The target is a TerB family tellurite resistance protein from Mucilaginibacter, possibly a single domain of it.

Target sequence: MQATTSISARSLQYYIIARRWLSDLEFFKIETSFLQRLLDKHIAGLQDMNHIHQLIAAGKALKHLQDIEVEELLTRQVRLLELMSEDIIPEDTDALASTQIKLANFMANLTREFRQVKQDLFNLVLDTAQVNNNITT

Starting minibinder sequence: MSDYNIEDFDFDDPNVGKMDILDAVARAMASYEAQGLSDLEILKAILEVGKNNPELGELLGDAVQIFGMDFDEDEEAQRVLDEHRRKYSQ

The predicted pose of the binder on its target:
């Protein structure tokens, strides 16, 4: 069956997924900023240097997950798919395939790693809160 | 910007544990802050979710107290949180 001025189902799928990844990356930045401020608040109230060092390490782990080069690659991928969908450039889904696979692998790894760092952070925060709860009214 | 709404989280899922709820609260607070909600608006939005479930309400109050940014500097937000904890700590 003939193609219309709209992009193919494959290119549409690439676009939808890449837009979701871009939104996920933006949200990871928002979460990282929030969690860093949370860590700073908890560190300010701690006496135990071991807990302080662990919380600092958790904050560094969160920042290490940021990758500007991948973000630029994703932004370019989304831009190209938009231009194809608007019939501004010729549709060439095959030219984007290797980048789409690379981004998929990165986003899966990032999502998994970010969740793990958050779990470690929450456990550390709860450990300090349990000490405070034993004496706080 | 990406939005996350605490009301979309399924608190009744039997596979959901305490860490999943803490994660949902942290994500919601981060999202609401980025959207420009005040500390008081954020506090009320989170606590509303547990209003009909005392066990959840207590956990949400604990979570907000642990994760609250600058709530110590907002007397009305702190009063709302204190009232909530008194209500659900019995």
């Amino acid at each position: 069956m003939q193609a219309t001025t709209s992009i193919s189902a494959r290119s549409l799928q690439y676009y939808i997924i890449a837009r979701r990844w871009l939104s996920d990356l933006e949200f990871f930045k928002i979460e990282t900023s929030f969690l860093q401020r949370l860590l700073d608040k908890h560190i300010a109230g701690l006496q135990d240097m071991n807990h302080i060092h662990q919380l600092i390490a958790a904050g560094k782990a969160l920042k290490h997950l940021q990758d500007i080069e991948v973000e630029e690659l994703l932004t370019r991928q989304v831009r190209l798919l938009e231009l194809m969908s608007e019939d501004i450039i010729p549709e060439d889904t095959d030219a984007l395939a290797s980048t789409q696979i690379k981004l998929a692998n990165f986003m899966a790894n990032l999502t998994r790693e970010f969740r793990q760092v958050k779990q470690d952070l929450f456990n550390l925060v709860l450990d300090t809160a349990q000490v405070n709860n034993n004496i706080t009214t | 910007m990406s939005d996350y709404n605490i009301e979309d989280f399924d608190f009744d899922d039997p596979n959901v544990g305490k860490m999943d709820i803490l994660d949902a609260v942290a994500r919601a607070m981060a999202s609401y802050e980025a959207q420009g909600l005040s500390d008081l608006e954020i506090l009320k939005a989170i606590l509303e979710v547990g209003k009909n479930n005392p066990e959840l309400g207590e956990l949400l109050g604990d979570a907000v107290q642990i994760f609250g940014m600058d709530f110590d500097e907002d007397e009305e937000a702190q009063r709302v949180l204190d009232e909530h904890r008194r209500k659900y700590s019995q």

All structures and binding effects described here are computed predictions, and none has been measured.

Round 1 makes the replacements D20E and E33R in the starting binder's first helix, and predicted affinity falls sharply. Binder Asp20 forms a salt bridge with target Arg115, whereas the longer Glu20 finds no steady partner. Binder Glu33 pairs with target Arg37, and Arg33 turns that attraction into a meeting of positive charges. Either loss could explain the result, and the starting sequence remains the working design.

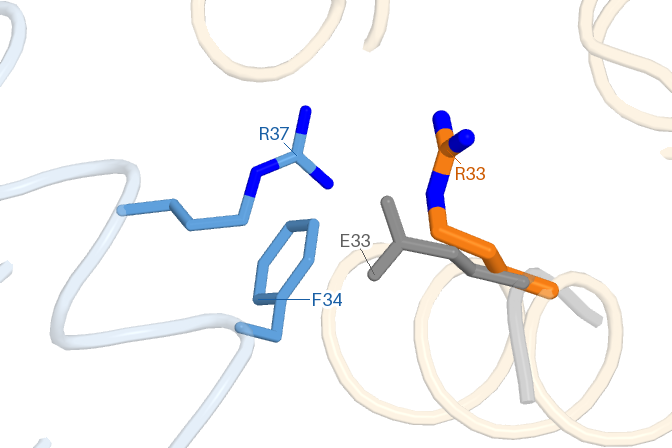
E33R beside target Phe34 and Arg37, with the old side chain in gray, the new one in orange and target residues in blue. Throughout, dashed lines are the polar contacts of just the one model drawn; the text goes by what most predictions agree on, which may be fewer bonds.

Round 2 tries L22F and F67Q, a pair strongly disfavored by the calculation. In the working design, Leu22 of the first helix rests against target Leu126, and Phe67 of the third helix lies against target Leu38 and Phe122. The variant cannot be placed reliably on the target, so its contacts are unknown. Plausibly, phenylalanine crowds position 22, or polar glutamine is a poor substitute for a ring among hydrophobic side chains.

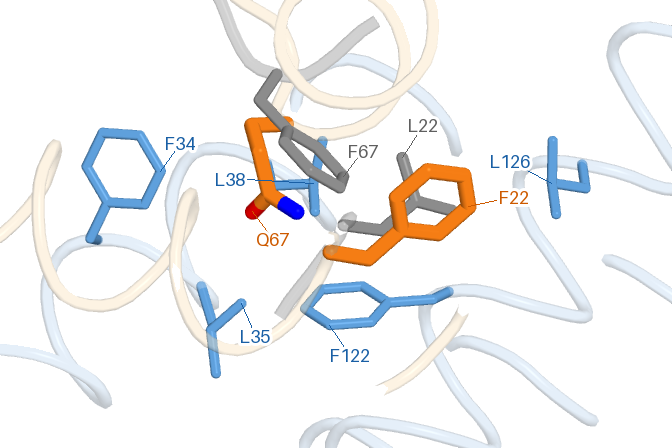
F67Q and L22F with target Phe34, Leu35, Leu38, Phe122 and Leu126.

In round 3, D23E and G68Q are together predicted to be harmful. Binder Glu23 keeps the salt bridge to target Lys118 and the contact with target Phe122, and it escapes the nearby negative charge of target Glu31 that Asp23 faces. Gln68, in the loop after the binder's third helix, retains the glycine's backbone hydrogen bond to target Lys41. These contacts do not explain the decline.

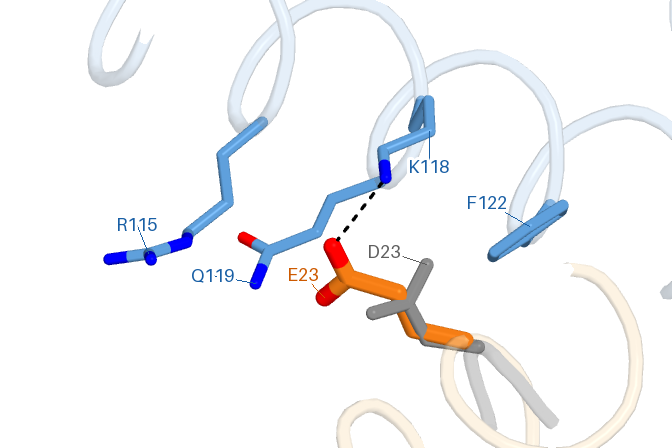
D23E with target Arg115, Lys118, Gln119 and Phe122.

Round 4 introduces G57A and M69L, and predicted affinity rises. Position 57, in the binder's third helix, has no steady target contact before or after, though alanine generally supports a helix better than glycine. In the following loop, Leu69 meets the same target residues as Met69: Phe34, Arg37 and Leu38. Leucine may fill this site with less flexibility to lose, but the two effects cannot be separated. Both replacements enter the working design.

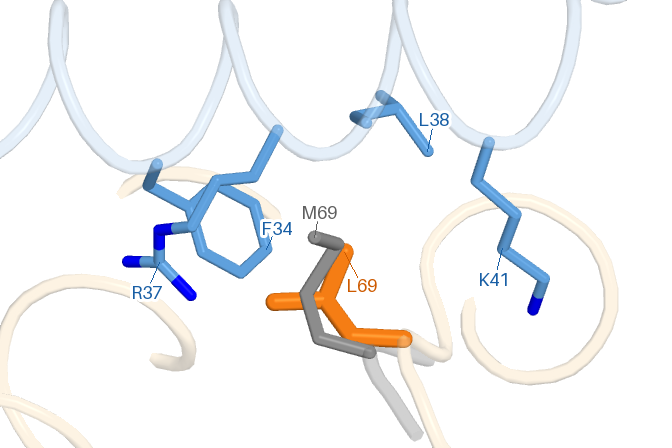
M69L with target Phe34, Arg37, Leu38 and Lys41.

The replacements of round 5, S31D and F67M, are predicted to destabilize the complex. Binder Asp31 still touches target Phe27, as the serine does, but brings a charge next to an aromatic face. Binder Met67 keeps target Phe122 and loses Leu38, and the neighboring binder Ile66 loses target Val125. Thinner hydrophobic contact is one possible cause, and the added charge is another.

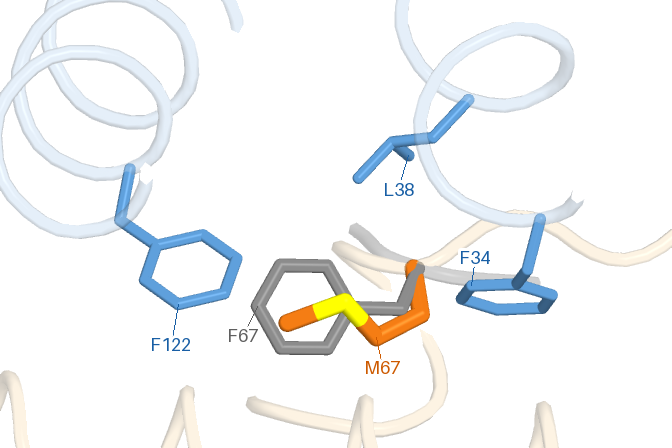
F67M with target Phe34, Leu38 and Phe122.

With S2L and A34G in round 6, predicted affinity falls. Near the binder's N terminus, Ser2 has a backbone hydrogen bond to target Ser23, which Leu2 exchanges for contact with target Phe27. In the first helix, Gly34 lacks the methyl group with which Ala34 touches target Ile30, and glycine may also loosen the helix. Binder Leu22 and Ile66 lose contact with target Phe122 and Val125, respectively.

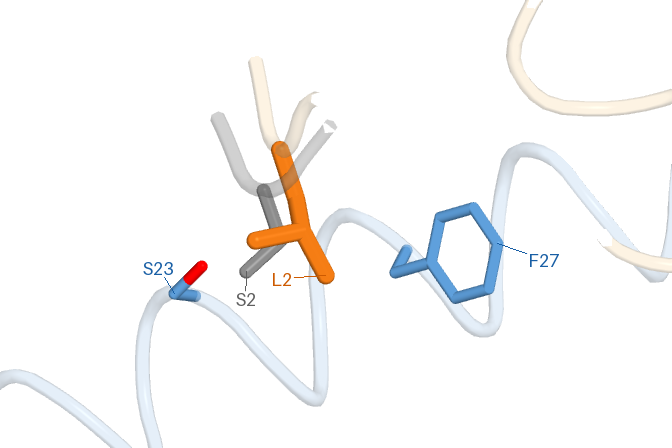
S2L with target Ser23 and Phe27.

Round 7 combines K18L and D20Q in the first helix and is predicted to be very harmful. Binder Lys18 only grazes target Leu126, while Leu18 lies against target Ile135. Binder Asp20, only lightly in touch with target Arg115 in this working design, becomes a neutral glutamine with no steady contact. The binder shifts, and its Asp23 leaves target Phe122. Losing an acid near Arg115 may contribute, as may the new hydrophobic contact drawing the binder out of place.

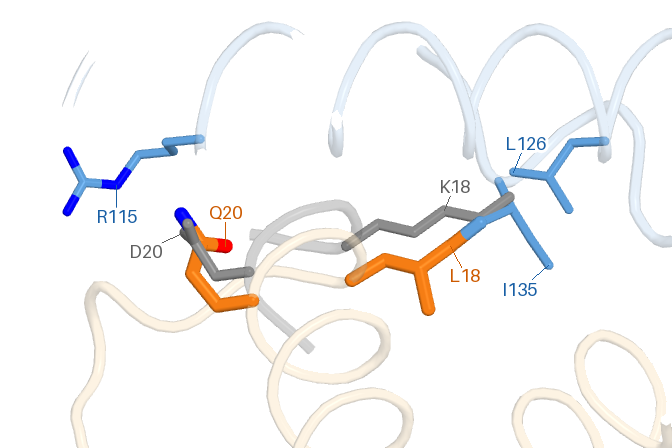
K18L and D20Q with target Arg115, Leu126 and Ile135.

In round 8, R27K and L69I are predicted to be harmless, with no clear gain. Lys27, in the binder's first helix, stays against target Phe27 and Glu31 and near the like charge of Lys118, but lacks the arginine's salt bridge to Glu31. Binder Ile69 preserves the leucine's contacts and adds a backbone hydrogen bond to target Lys41. Both positions appear to accept a close chemical relative, although a loss and a gain could be cancelling. The working design stays as it is.

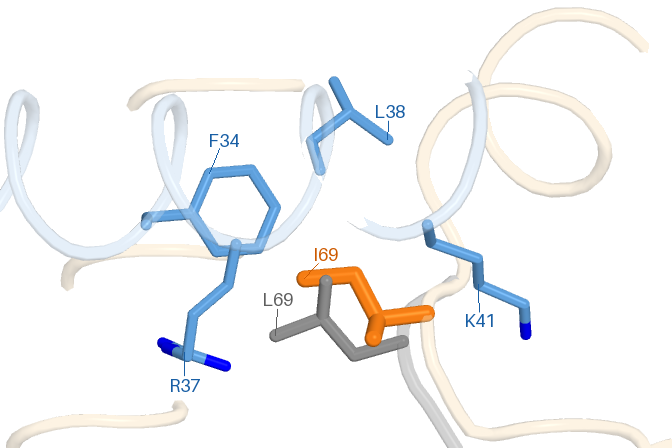
L69I with target Phe34, Arg37, Leu38 and Lys41.

Round 9, with A34V and L69R, is disfavored by the calculation. Binder Val34 maintains the contact with target Ile30. Binder Arg69, however, gives up target Phe34, Arg37 and Leu38 and only brushes target His42. A positive side chain probably suits this site poorly, since its hydrophobic surface is bordered by the target's own Arg37 and Lys41.

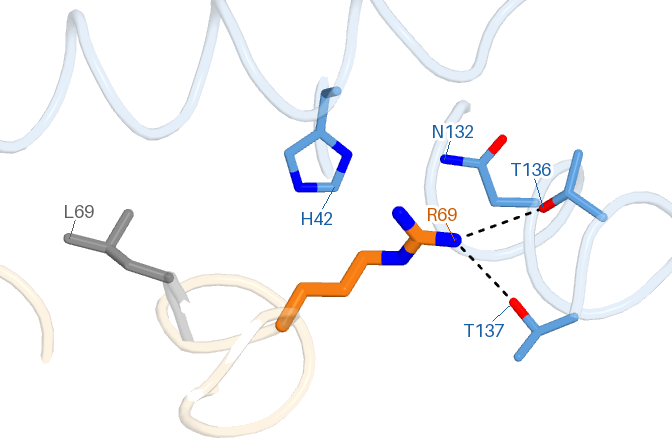
L69R, with the old binder overlaid on the new placement, and target His42, Asn132, Thr136 and Thr137.

Round 10 brings L22E and E33D, which are predicted to destabilize the complex greatly. Binder Leu22 spans target Phe122 and Leu126, while Glu22 retains only Phe122. Binder Asp33 keeps the salt bridge to target Arg37 and also touches target Phe34. The binder moves, taking its Asp23 and Ala26 off target Phe122. Because the bridge survives, the charge placed on a hydrophobic surface at position 22 is the likelier cause.

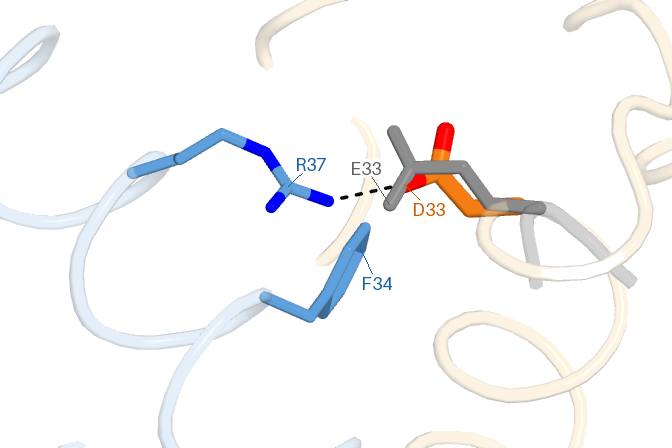
E33D with target Phe34 and Arg37.

For Y4E and D23N in round 11, predicted affinity goes down. In the binder's N-terminal loop, Tyr4 has only slight contact with target Phe27, and Glu4 instead forms a salt bridge with target Arg115. Binder Asn23 stays against target Phe122 and removes the repulsion with Glu31, but has a hydrogen bond to Lys118 in place of a salt bridge. The new ion pair apparently fails to make up for what is lost.

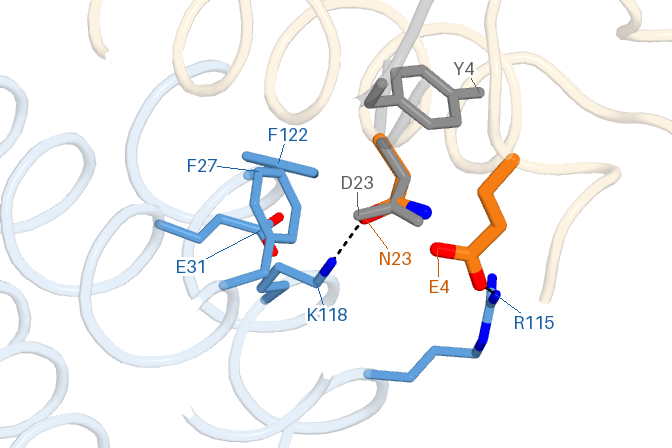
D23N and Y4E with target Phe27, Glu31, Arg115, Lys118 and Phe122.

Round 12 tests E33K and F67Y, and the calculation strongly disfavors them. No trustworthy arrangement of the complex emerges, so any explanation rests on the old contacts. Lysine removes the acid that pairs binder position 33 with target Arg37, as arginine does in round 1. Tyrosine adds a hydroxyl to the ring that sits against target Leu38 and Phe122, where it might lack room or a hydrogen-bonding partner.

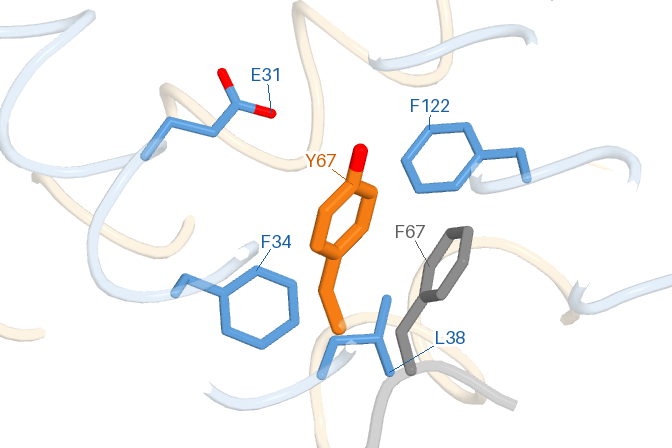
F67Y with target Glu31, Phe34, Leu38 and Phe122.

L37I and L69D, in round 13, are predicted to be harmful. Binder position 37 lies in a loop and has no steady target contact with either side chain. Binder Asp69 loses target Phe34, Arg37 and Leu38 and keeps only a glancing contact with Lys41. Both charges have now fared poorly at position 69, which suggests that it needs hydrophobic surface even with basic target residues close by.

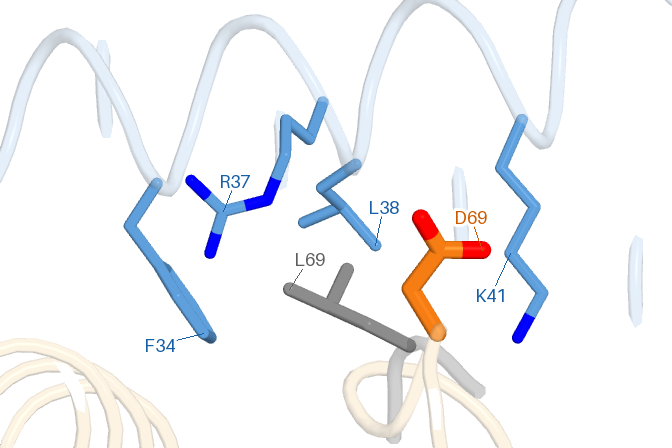
L69D with target Phe34, Arg37, Leu38 and Lys41.

Round 14 pairs Y4F with A34V, and predicted affinity is essentially unchanged. Binder Phe4 skims target Phe27 as the tyrosine does, and binder Val34 again touches target Ile30. This tolerance of valine points to L69R as the likely problem in round 9. The hydrogen bond from binder Ser2 to target Ser23, also absent in several disfavored variants, disappears here without evident cost. Neither replacement is carried forward.

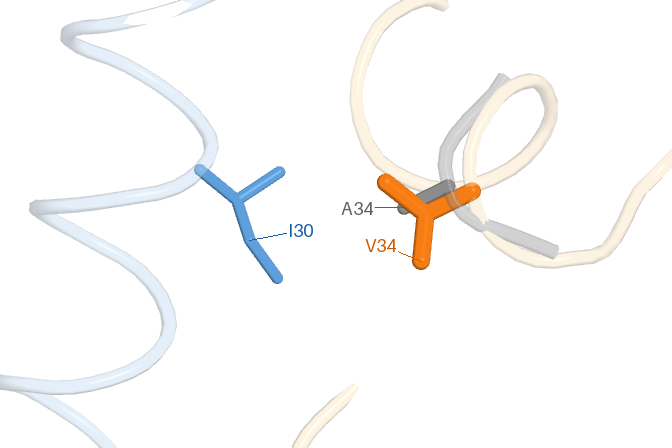
A34V with target Ile30.

In round 15, I66N and F67M in the third helix bring a steep fall in predicted affinity. Binder Ile66 lies against target Val125 and Leu126. Asn66 keeps the backbone hydrogen bond to target His42 and the Val125 contact, but trades Leu126 for Thr128 and Ala129. Binder Met67 this time reaches target Phe34, Leu38 and Phe122, so lost contacts at position 67 are not the explanation. A polar amide on a hydrophobic patch may be costly, and methionine may fit less snugly than a ring.

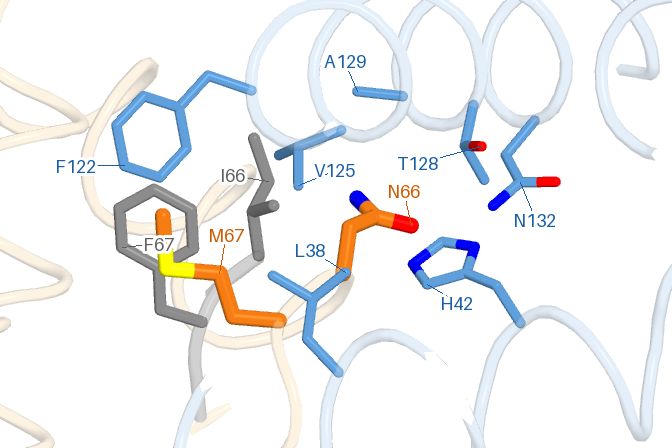
I66N and F67M with target Leu38, His42, Phe122, Val125, Thr128, Ala129 and Asn132.

Round 16 makes L22I and R27I, which are predicted to be severely destabilizing to the complex. Binder Ile22 keeps target Phe122 but misses Leu126. Binder Ile27 loses target Phe27 and the salt bridge to Glu31, retaining only faint contact with Glu31 and Lys118. Since lysine is tolerated without that bridge, length or positive charge may matter more at position 27. Two β-branched residues could also strain the first helix.

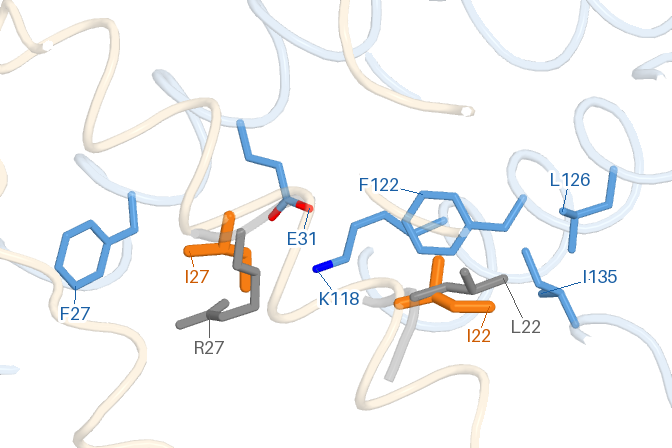
R27I and L22I with target Phe27, Glu31, Lys118, Phe122, Leu126 and Ile135.

The replacements A26F and A30F in round 17 are heavily disfavored by the calculation. In the binder's first helix, Ala26 touches target Phe122 and Ala30 touches target Phe34. Binder Phe26 extends its reach to target Glu31, Phe34 and Leu35, and binder Phe30 adds target Phe27 and Ile30. Meanwhile, binder Asp23 loses target Phe122 and binder Met29 loses target Phe34. Two rings one turn apart probably overfill the interface, despite their added contacts.

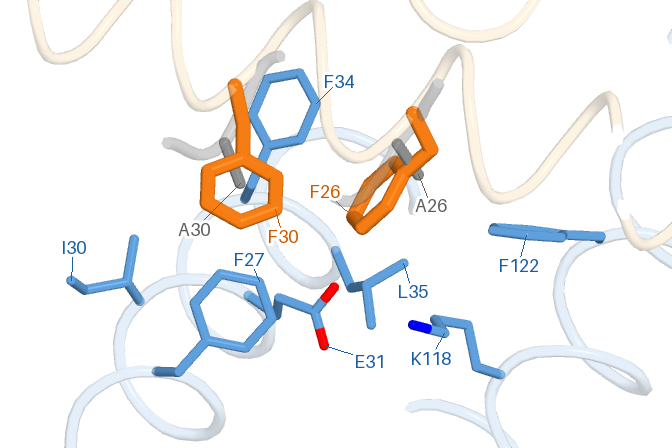
A26F and A30F with target Phe27, Ile30, Glu31, Phe34, Leu35, Lys118 and Phe122.

Round 18 tries A26Q and M29F, and the pair is predicted to be helpful. Binder Gln26 keeps the alanine's contact with target Phe122, adds Phe34 and Leu35, and hydrogen bonds to Glu31 and Lys118. Glutamine plausibly suits this mixed site because its methylene groups meet the hydrophobic residues while its amide serves both charged ones. Binder Phe29 lies against target Phe34, as the methionine does. Binder Asp72 gains a salt bridge to target Lys41, while binder Leu22, Asp23 and Ile66 lose target Leu126, Phe122 and Val125, respectively. Neither replacement can be credited alone, and both join the working design.

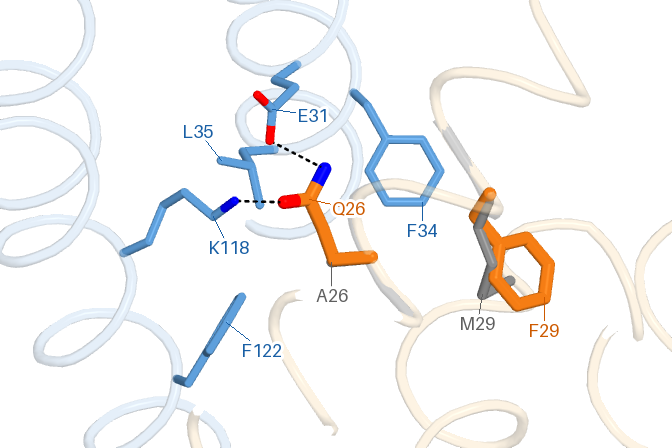
A26Q and M29F with target Glu31, Phe34, Leu35, Lys118 and Phe122.

The best design overall carries A26Q, M29F, G57A and M69L. The calculation favors it far above the start and models its interface with confidence.

Final sequence: MSDYNIEDFDFDDPNVGKMDILDAVQRAFASYEAQGLSDLEILKAILEVGKNNPELAELLGDAVQIFGLDFDEDEEAQRVLDEHRRKYSQ

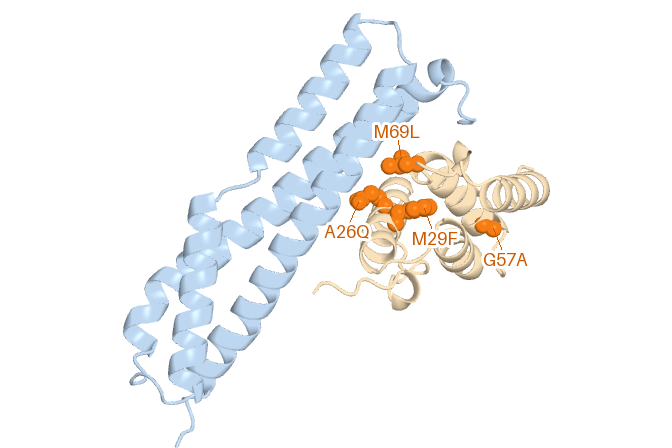
The whole final complex, with the target in pale blue, the binder in pale orange and the side chains that differ from the start as orange spheres.

The predictions favor a binder that covers the target's hydrophobic Phe34, Leu38 and Phe122, although every replacement is tested in a pair, which makes single-position preferences inferences. On the binder, that means leucine at 22, phenylalanine at 67 and leucine or isoleucine at 69, with a hydrophobic residue retained at 66. Glutamine at 26 and phenylalanine at 29 are favored together, alongside a small alanine at 30. Alanine or valine at 34 covers target Ile30, and arginine or lysine at 27 lies along target Phe27.

Around this core, the predictions favor acids facing the target's basic residues: binder Asp20 and Asp23 toward Arg115 and Lys118, and binder Glu33, Asp70 and Asp72 toward Arg37 and Lys41. They argue against a positive charge at binder position 33, polar or charged side chains at 22, 66, 67 or 69, and bulky rings at both 26 and 30.